# Designing a helical minibinder against KIF3A

The surface covered by the starting binder was a long helical face of the kinesin-like protein KIF3A from Nicotiana, a stripe of hydrophobic side chains bordered by charged ones. The binder was a 91-residue miniprotein with two helices. All structures and outcomes described here were computed, and none was measured in an experiment.

Target sequence: MVDRSVFQAELEKAQKDALKAKQDHDLLVEELKVQKKITLIDQLRSEMDEVKTSADELRGKMDLLASEQDATKEDLTSTKVQLRVMREKADKWSQLNEDPWA

Starting binder: MSKKERIKEVARRLVKEVERIAEEKANKVSEESKERLKEAKAAGDIDEVLDVIIAEMEGLLSINRAAVAKVARIIERAEELLEEEEEEEEA

Predicted starting complex, target first:
């Protein structure tokens, strides 16, 4: 037959163990959430690298297309704006890829 | 202006417009992220810092994927039209 004081001590230990297990579970859940976000950032960086490669290929095609054209008055204005925008985008993407936080 | 030159000029103007719109949208995404990131860093909230970085990267990725797809289609169509014009001149 279990003594009342022994039963109460066993109950208190079980309650303490349950609290500890819940605290351990909550910490693990938070760690997994952070790990998932870091993994997603790495994946997004890789996808941004793929987009940069595609943009560089398209810039090459536009440069080839422009080099086969005789100069016109309208082309001079359009070419200057296009080159500036493409250069700015390439620089911005390069800065994101060189960010040390990854 | 020859037909070939007109095709090239229309393509350049369409690409320019796509690039202008993409730059405008990208600047908005970066501006919105800047204030949120500053607040998250000051609070020491690592989860919020990561969320801001993810949201900016997803926004920029979406904008640039759409722009690349549109530019690719413009160039492909221009190349098709130029090839057709060359075949007609040789026939």
């Amino acid at each position: 037959m279990v003594d009342r004081s022994v039963f109460q001590a066993e109950l208190e230990k079980a309650q303490k163990d349950a609290l500890k297990a819940k605290q351990d579970h909550d910490l693990l859940v938070e760690e997994l959430k952070v790990q998932k976000k870091i993994t997603l950032i790495d994946q997004l960086r890789s996808e941004m690298d793929e987009v940069k490669t595609s943009a560089d290929e398209l810039r090459g095609k536009m440069d080839l297309l422009a080099s086969e054209q005789d100069a016109t008055k309208e082309d001079l204005t359009s070419t200057k704006v296009q080159l500036r925008v493409m250069r700015e985008k390439a620089d911005k993407w390069s800065q994101l890829n060189e960010d040390p936080w990854a | 202006m020859s037909k070939k030159e007109r095709i090239k000029e229309v393509a350049r103007r369409l690409v320019k417009e796509v690039e202008r719109i993409a730059e405008e949208k990208a600047n908005k995404v970066s501006e919105e992220s800047k204030e949120r990131l500053k607040e998250a860093k000051a609070a020491g909230d690592i989860d919020e810092v990561l969320d801001v970085i993810i949201a900016e990267m997803e926004g920029l990725l979406s904008i640039n994927r759409a722009a690349v797809a549109k530019v690719a289609r413009i160039i492909e169509r221009a190349e098709e039209l130029l090839e057709e014009e060359e075949e007609e001149e040789e026939a």

The binder's second helix ran along the target from about Lys37 to Met62, while its first helix reached target Leu65, Ala66 and Glu74. Each new design was made from, and compared with, the working design, meaning the best one up to that point. Mutations always refer to the binder.

## 1. Arg65Leu + Val68Phe

Arg65Leu + Val68Phe ranked far lower than the starting binder, which remained the working design. Binder Arg65 had formed a salt bridge with target Glu47, and Val68 had rested against target Ala55 and Leu58. The mutant could not be placed reliably, so its contacts were unknown. Leucine cannot replace a charge pair, and phenylalanine may have been too bulky for the space valine occupied; either could have caused the drop.

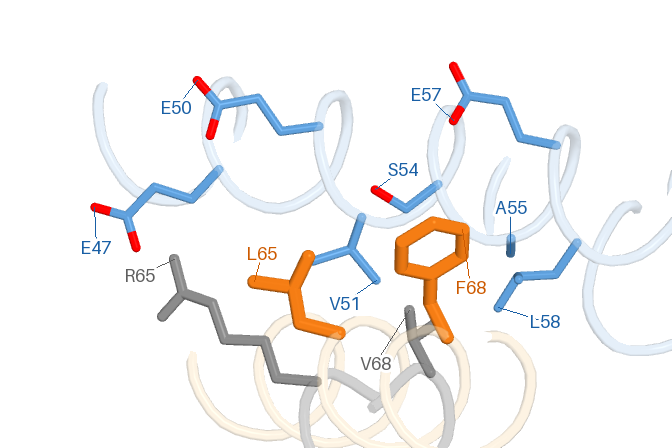
Arg65Leu + Val68Phe overlaid on the earlier design's pose near target Glu47, Ala55 and Leu58, with old side chains gray, new ones orange and target residues blue. The close-ups each come from a single predicted structure, whose polar contacts are dashed; only those that persist from model to model count as bonds in the text.

## 2. Glu5Arg + Asp47Gln

With Glu5Arg + Asp47Gln the modelled interaction got stronger, and this became the working design. Binder Asp47 had paired with target Lys37 but also sat near the negative charge of target Glu30. Neutral Gln47 hydrogen-bonded to Lys37, plausibly keeping a useful partner while removing a repulsion. Position 5 made no lasting target contact before or after, but the binder also moved, so a contribution from Arg5 could not be excluded.

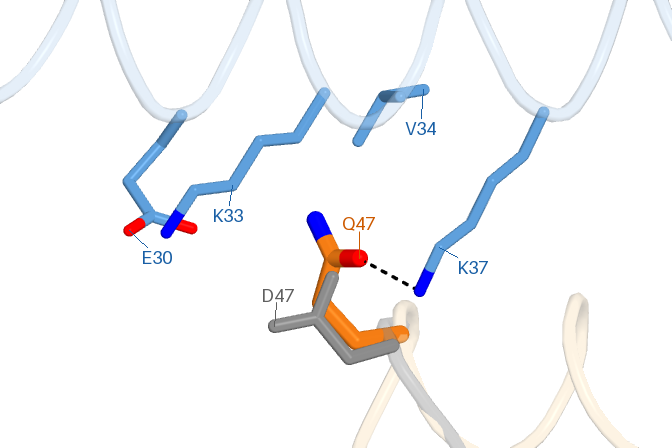
Asp47Gln near target Glu30 and Lys37, with the old binder overlaid on the new pose.

## 3. Ile7Leu + Ile75Thr

The predicted effect of Ile7Leu + Ile75Thr was strongly negative, and the pair was dropped. Binder Ile75 had lain against target Leu58, Lys61 and Met62, whereas the smaller, more polar threonine reached only Lys61. Uncovering that hydrophobic patch was a likely cost. Neither residue at position 7 consistently touched the target, although that did not prove the swap harmless.

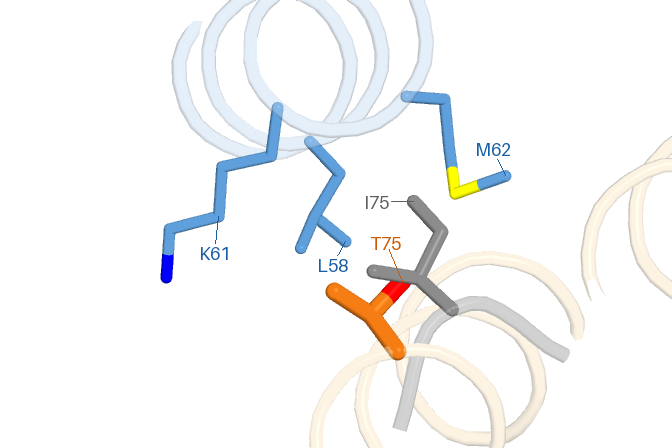
Ile75Thr beside target Leu58, Lys61 and Met62.

## 4. Ile54Asp + Ile74Trp

Ile54Asp + Ile74Trp scored far below the working design and was discarded. Binder Ile54 had nestled against target Lys37, Leu40 and Ile41, while Ile74 had no regular target partner. No trustworthy arrangement emerged for the mutant. Burying a carboxylate beside leucine and isoleucine is usually costly, but the large tryptophan could also have disturbed the binder.

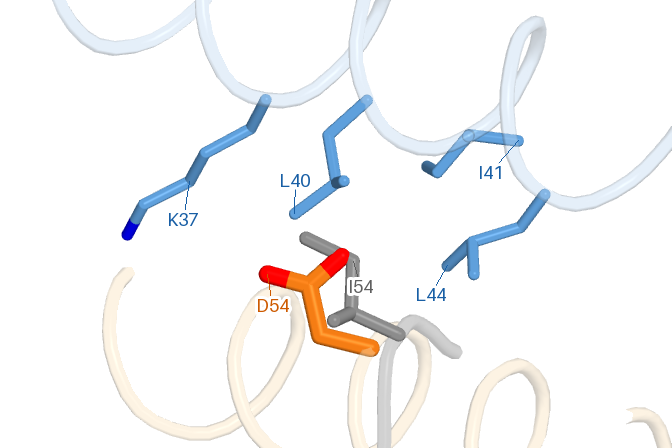
Ile54Asp overlaid on the earlier design's pose among target Lys37, Leu40, Ile41 and Leu44.

## 5. Lys4Ser + Leu50Val

The design carrying Lys4Ser + Leu50Val was expected to be a much weaker binder and was not kept. Binder Leu50 had covered target Val34 and Lys37; Lys4 had made no persistent contact. The mutant's position on the target was uncertain. Valine has less reach than leucine and is less favorable in a helix, which may have mattered, though its effect was not separated from that of Ser4.

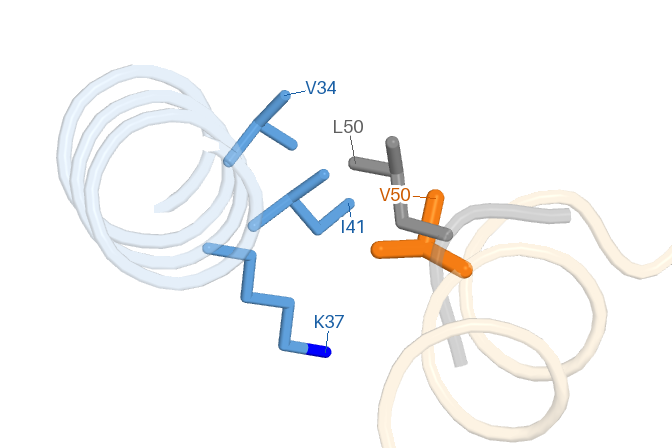
Leu50Val near target Val34, Lys37 and Ile41.

## 6. Ile63Phe + Leu82Ile

Ile63Phe + Leu82Ile ranked lower, leaving the working design unchanged. The binder repositioned, and Phe63 met target Met86, where Ile63 had lacked a steady partner. Binder Leu82 had only grazed target Leu65, and Ile82 grazed both Leu65 and Glu68. These contacts did not explain the decline, but they showed that an added hydrophobic contact need not improve a design.

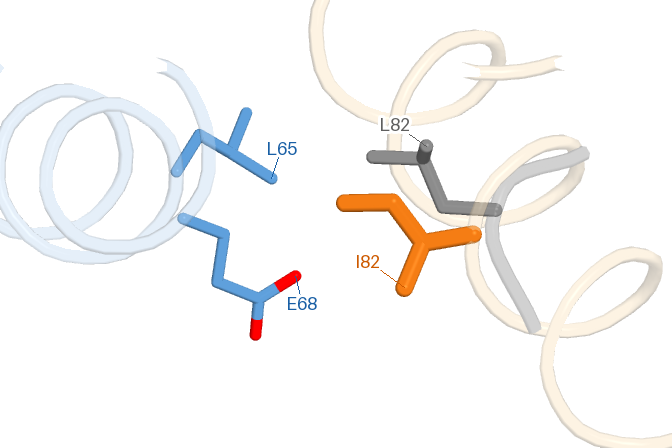
Leu82Ile beside target Leu65 and Glu68, with the old binder overlaid on the new pose.

## 7. Lys8Arg + Leu50Thr

Lys8Arg + Leu50Thr weakened the modelled interaction and was set aside. As the binder moved, position 8 traded contact with target Leu65 for a salt bridge to target Glu68. Thr50 still touched target Lys37 but no longer reached Val34. The charge pair may not have repaid the lost nonpolar contacts. Both shorter replacements for Leu50 had now appeared in lower-ranked designs, each alongside another mutation.

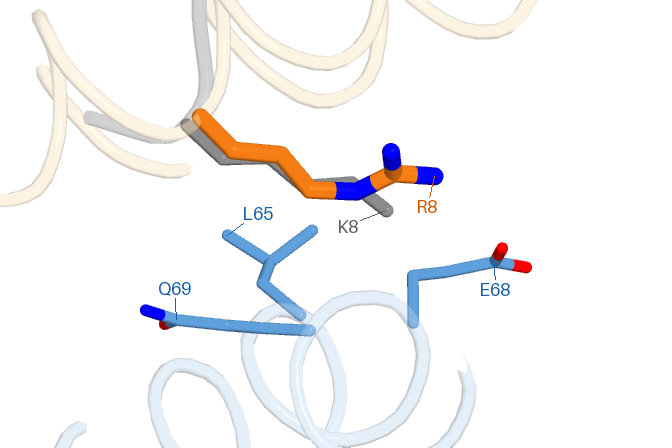
Lys8Arg near target Leu65, Glu68 and Gln69.

## 8. Ile7Leu + Ile54Val

Combining Ile7Leu + Ile54Val gave a design that scored far below the working one, and it was abandoned. In an altered pose, binder Val54 kept target Leu40 and Ile41 but lost Lys37, suggesting that this site needed isoleucine's full length. Leu7 again had no stable target contact. However, Ile7Leu was shared with the steep drop in design 3, so it remained a possible cause in both.

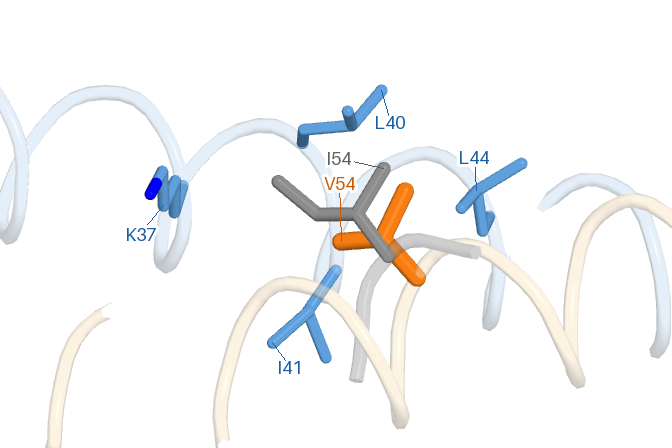
Ile54Val among target Lys37, Leu40, Ile41 and Leu44.

## 9. Gln47Met + Arg73Met

Gln47Met + Arg73Met ranked about level with the working design, which was retained. Binder Met47 gave up the hydrogen bond to target Lys37 and instead lay across Lys33, Val34 and Lys37, whose side chains all offer nonpolar carbon. Met73 brushed target Asp99, where Arg73 had held no contact, and the pose changed. Position 47 appeared to accept either polar or hydrophobic interactions.

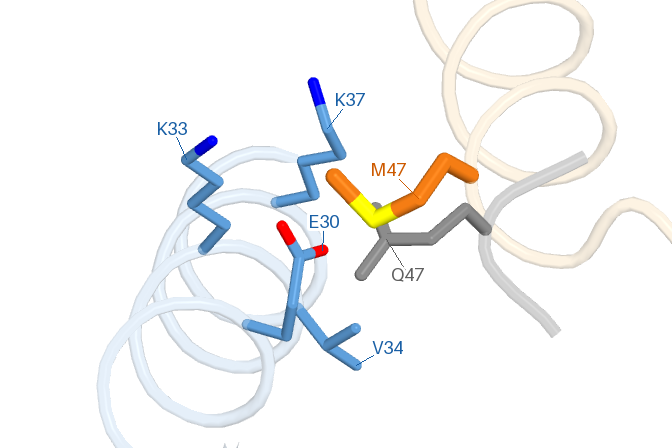
Gln47Met beside target Glu30, Lys33, Val34 and Lys37.

## 10. Gly59Arg + Ile63Phe

For Gly59Arg + Ile63Phe the predicted effect was sharply negative, and neither was carried forward. The binder sat differently, yet neither position had a sustained target contact before or after, so the contacts gave no explanation. Phe63 did not repeat its contact with target Met86 from design 6. The larger side chains might have upset the binder's own packing.

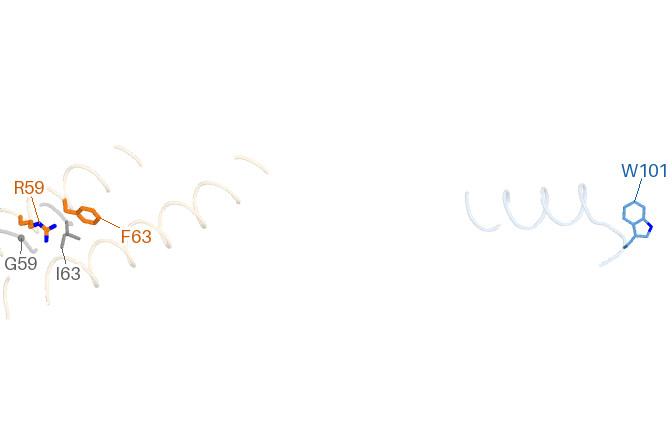
Gly59Arg + Ile63Phe shown with target Trp101.

## 11. Arg6Lys + Asp51Val

Arg6Lys + Asp51Val ranked far lower and was rejected. Binder Asp51 had formed a salt bridge with target Lys37, while Arg6 had no dependable partner. The mutant yielded no convincing complex. Valine cannot balance lysine's charge, and since design 2 Asp51 had been the remaining acid paired with Lys37. Its loss was the more evident suspect, though it was not tested alone.

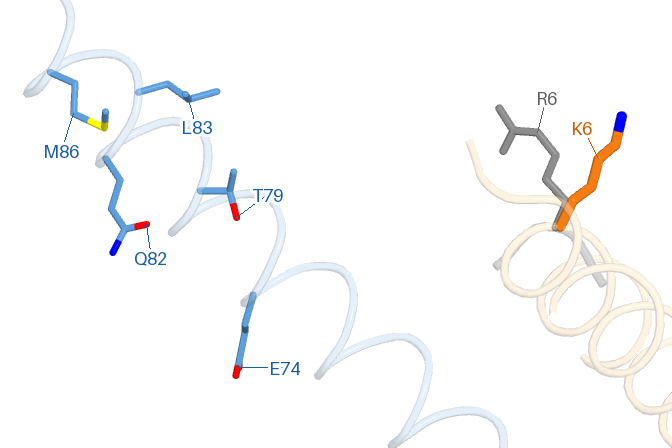
Arg6Lys shown with target Glu74, Gln82, Leu83 and Met86.

## 12. Val71Leu + Arg77Glu

Val71Leu + Arg77Glu left the modelled interaction essentially unchanged, and the working design stayed in place. Binder Val71 had sat against target Leu58, which the longer leucine only skimmed. Glu77 formed a salt bridge with target Lys89, where Arg77 had made no steady contact. A gain and a loss may have cancelled, or both may have been minor.

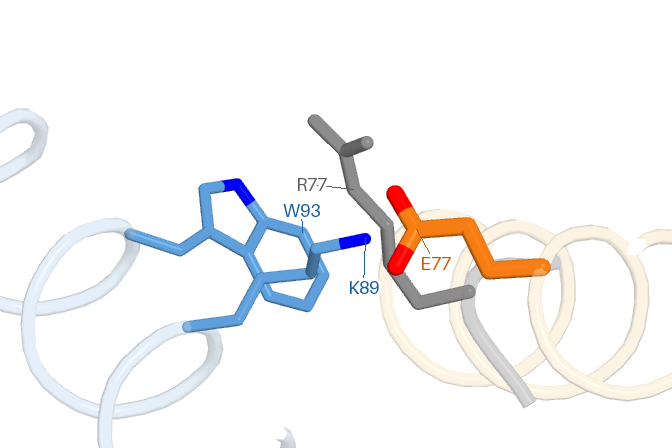
Arg77Glu near target Lys89 and Trp93.

## 13. Gln47Leu + Met57Leu

Gln47Leu + Met57Leu was expected to give a stronger binder and became the new working design. Binder Leu47 replaced the hydrogen bond to target Lys37 with nonpolar contact across Lys33, Val34 and Lys37. Leu57 kept target Ile41 and Leu44 but let go of Arg45 and Met48. The binder settled differently, and its Leu60 also lost target Met48.

Met47 had reached the same residues in design 9 without an overall gain, so that coverage alone did not account for the result. Leucine, being less flexible than methionine, may have fitted better at either position.

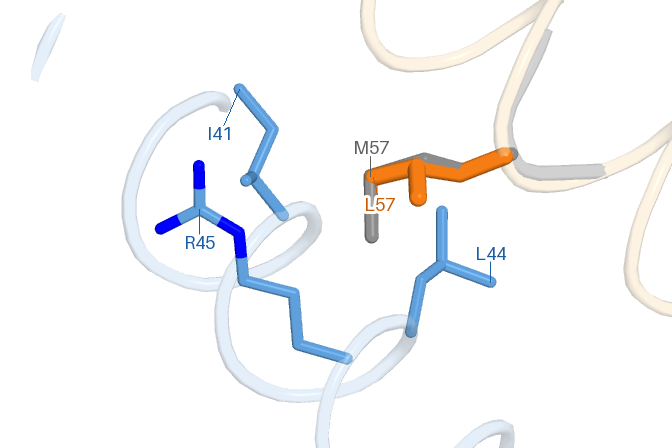
Met57Leu beside target Ile41, Leu44 and Arg45, with the old binder overlaid on the new pose.

## 14. Arg6Ser + Val15Ile

Arg6Ser + Val15Ile scored far below the new working design and went no further. Binder Arg6 had lightly touched target Ala102, and Val15 had leaned on target Met62. The mutant's placement was too uncertain to read contacts from. Isoleucine's extra carbon may have crowded Met62, or serine may have destabilized the first helix.

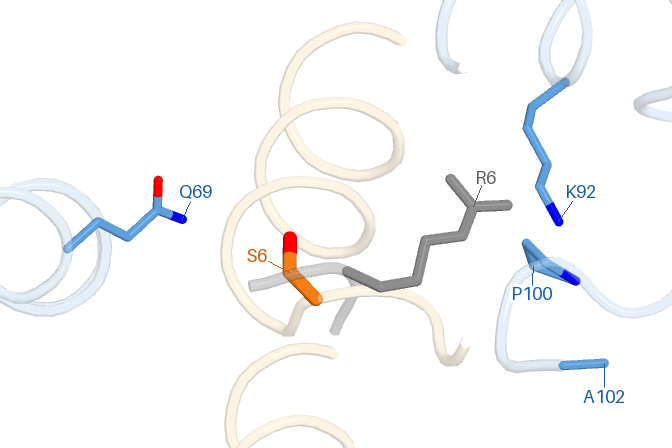
Arg6Ser overlaid on the earlier design's pose near target Lys92, Pro100 and Ala102.

## 15. Asp45Ser + Val68Asn

The predicted effect of Asp45Ser + Val68Asn was positive, and both mutations joined the working design. Binder Val68 had by then been touching only target Ala55. Asn68 contacted Ala55 and Leu58 and hydrogen-bonded to the backbone of target Val51. As the pose adjusted, binder Leu61 and Asn64 also met target Val51, and binder Ala11 met target Met62.

A compact polar side chain can suit a hydrophobic face if it finds a hydrogen-bond partner, which may explain the gain. Loop position 45 had no consistent target contact in either form, but an indirect effect remained possible.

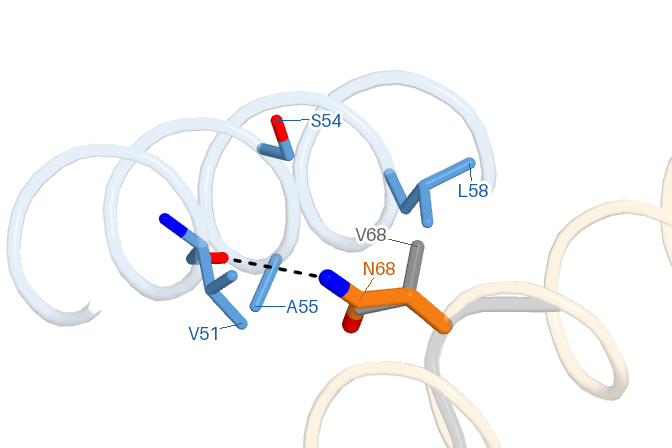
Val68Asn near target Val51, Ala55 and Leu58, with the old binder overlaid on the new pose.

## 16. Arg6His + Leu14Phe

Arg6His + Leu14Phe scored about the same as the working design and was not adopted. Binder Arg6 had been resting on target Ala90, and Leu14 on target Trp93 and Pro100. Neither replacement held a steady contact. The lack of a penalty suggested that these particular contacts contributed little.

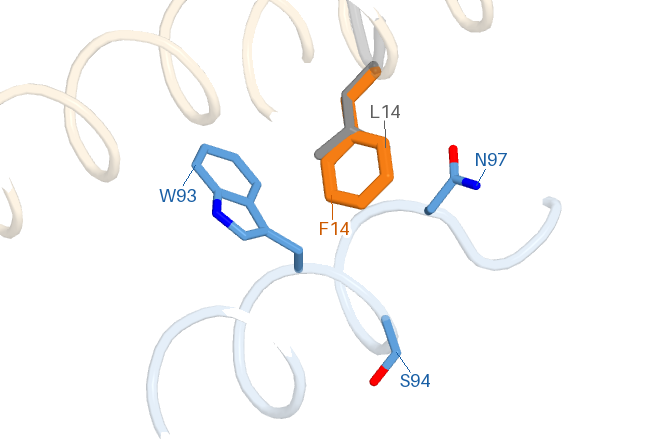
Leu14Phe near target Trp93, Ser94 and Asn97, with the old binder overlaid on the new pose.

## The final design and what the target favors

Design 15 was the best overall. It carried Glu5Arg + Asp45Ser + Asp47Leu + Met57Leu + Val68Asn, ranked far higher than the start, and had a confidently predicted interface.

Final binder: MSKKRRIKEVARRLVKEVERIAEEKANKVSEESKERLKEAKAAGSILEVLDVIIAELEGLLSINRAANAKVARIIERAEELLEEEEEEEEA

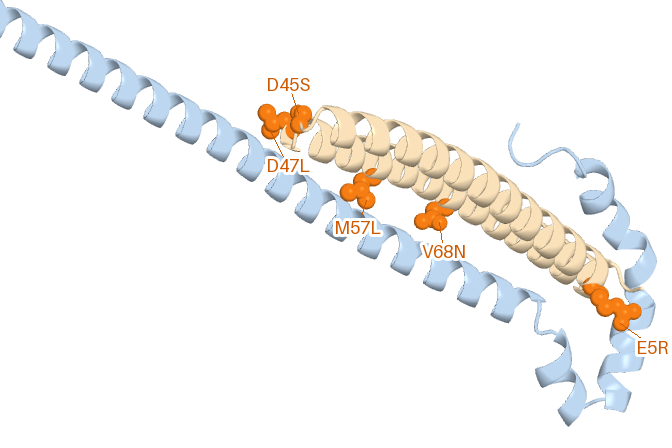
The final complex, with the target pale blue, the binder pale orange and the side chains that differ from the start as orange spheres.

The predictions favored a hydrophobic stripe on the binder's second helix. Leu47, Leu50, Ile54, Leu57 and Leu61 covered the target from Val34 to Val51, and Val71 and Ile75 continued onto target Leu58 and Met62. Polar residues fitted where they had partners: binder Asp51 with target Lys37, binder Arg65 with target Glu47, and binder Asn68 with the backbone of target Val51. The first helix added Ala11 and Val15 against target Met62. Both helices also met target Trp93 and Trp101, although the importance of that region was less clear.

Because mutations came in pairs, the cautions remained inferences. The predictions favored keeping the salt bridges from binder positions 51 and 65, and a neutral side chain at 47, near target Glu30. They argued against shorter or polar replacements at binder positions 50, 54 and 75, and against phenylalanine at 63 or 68.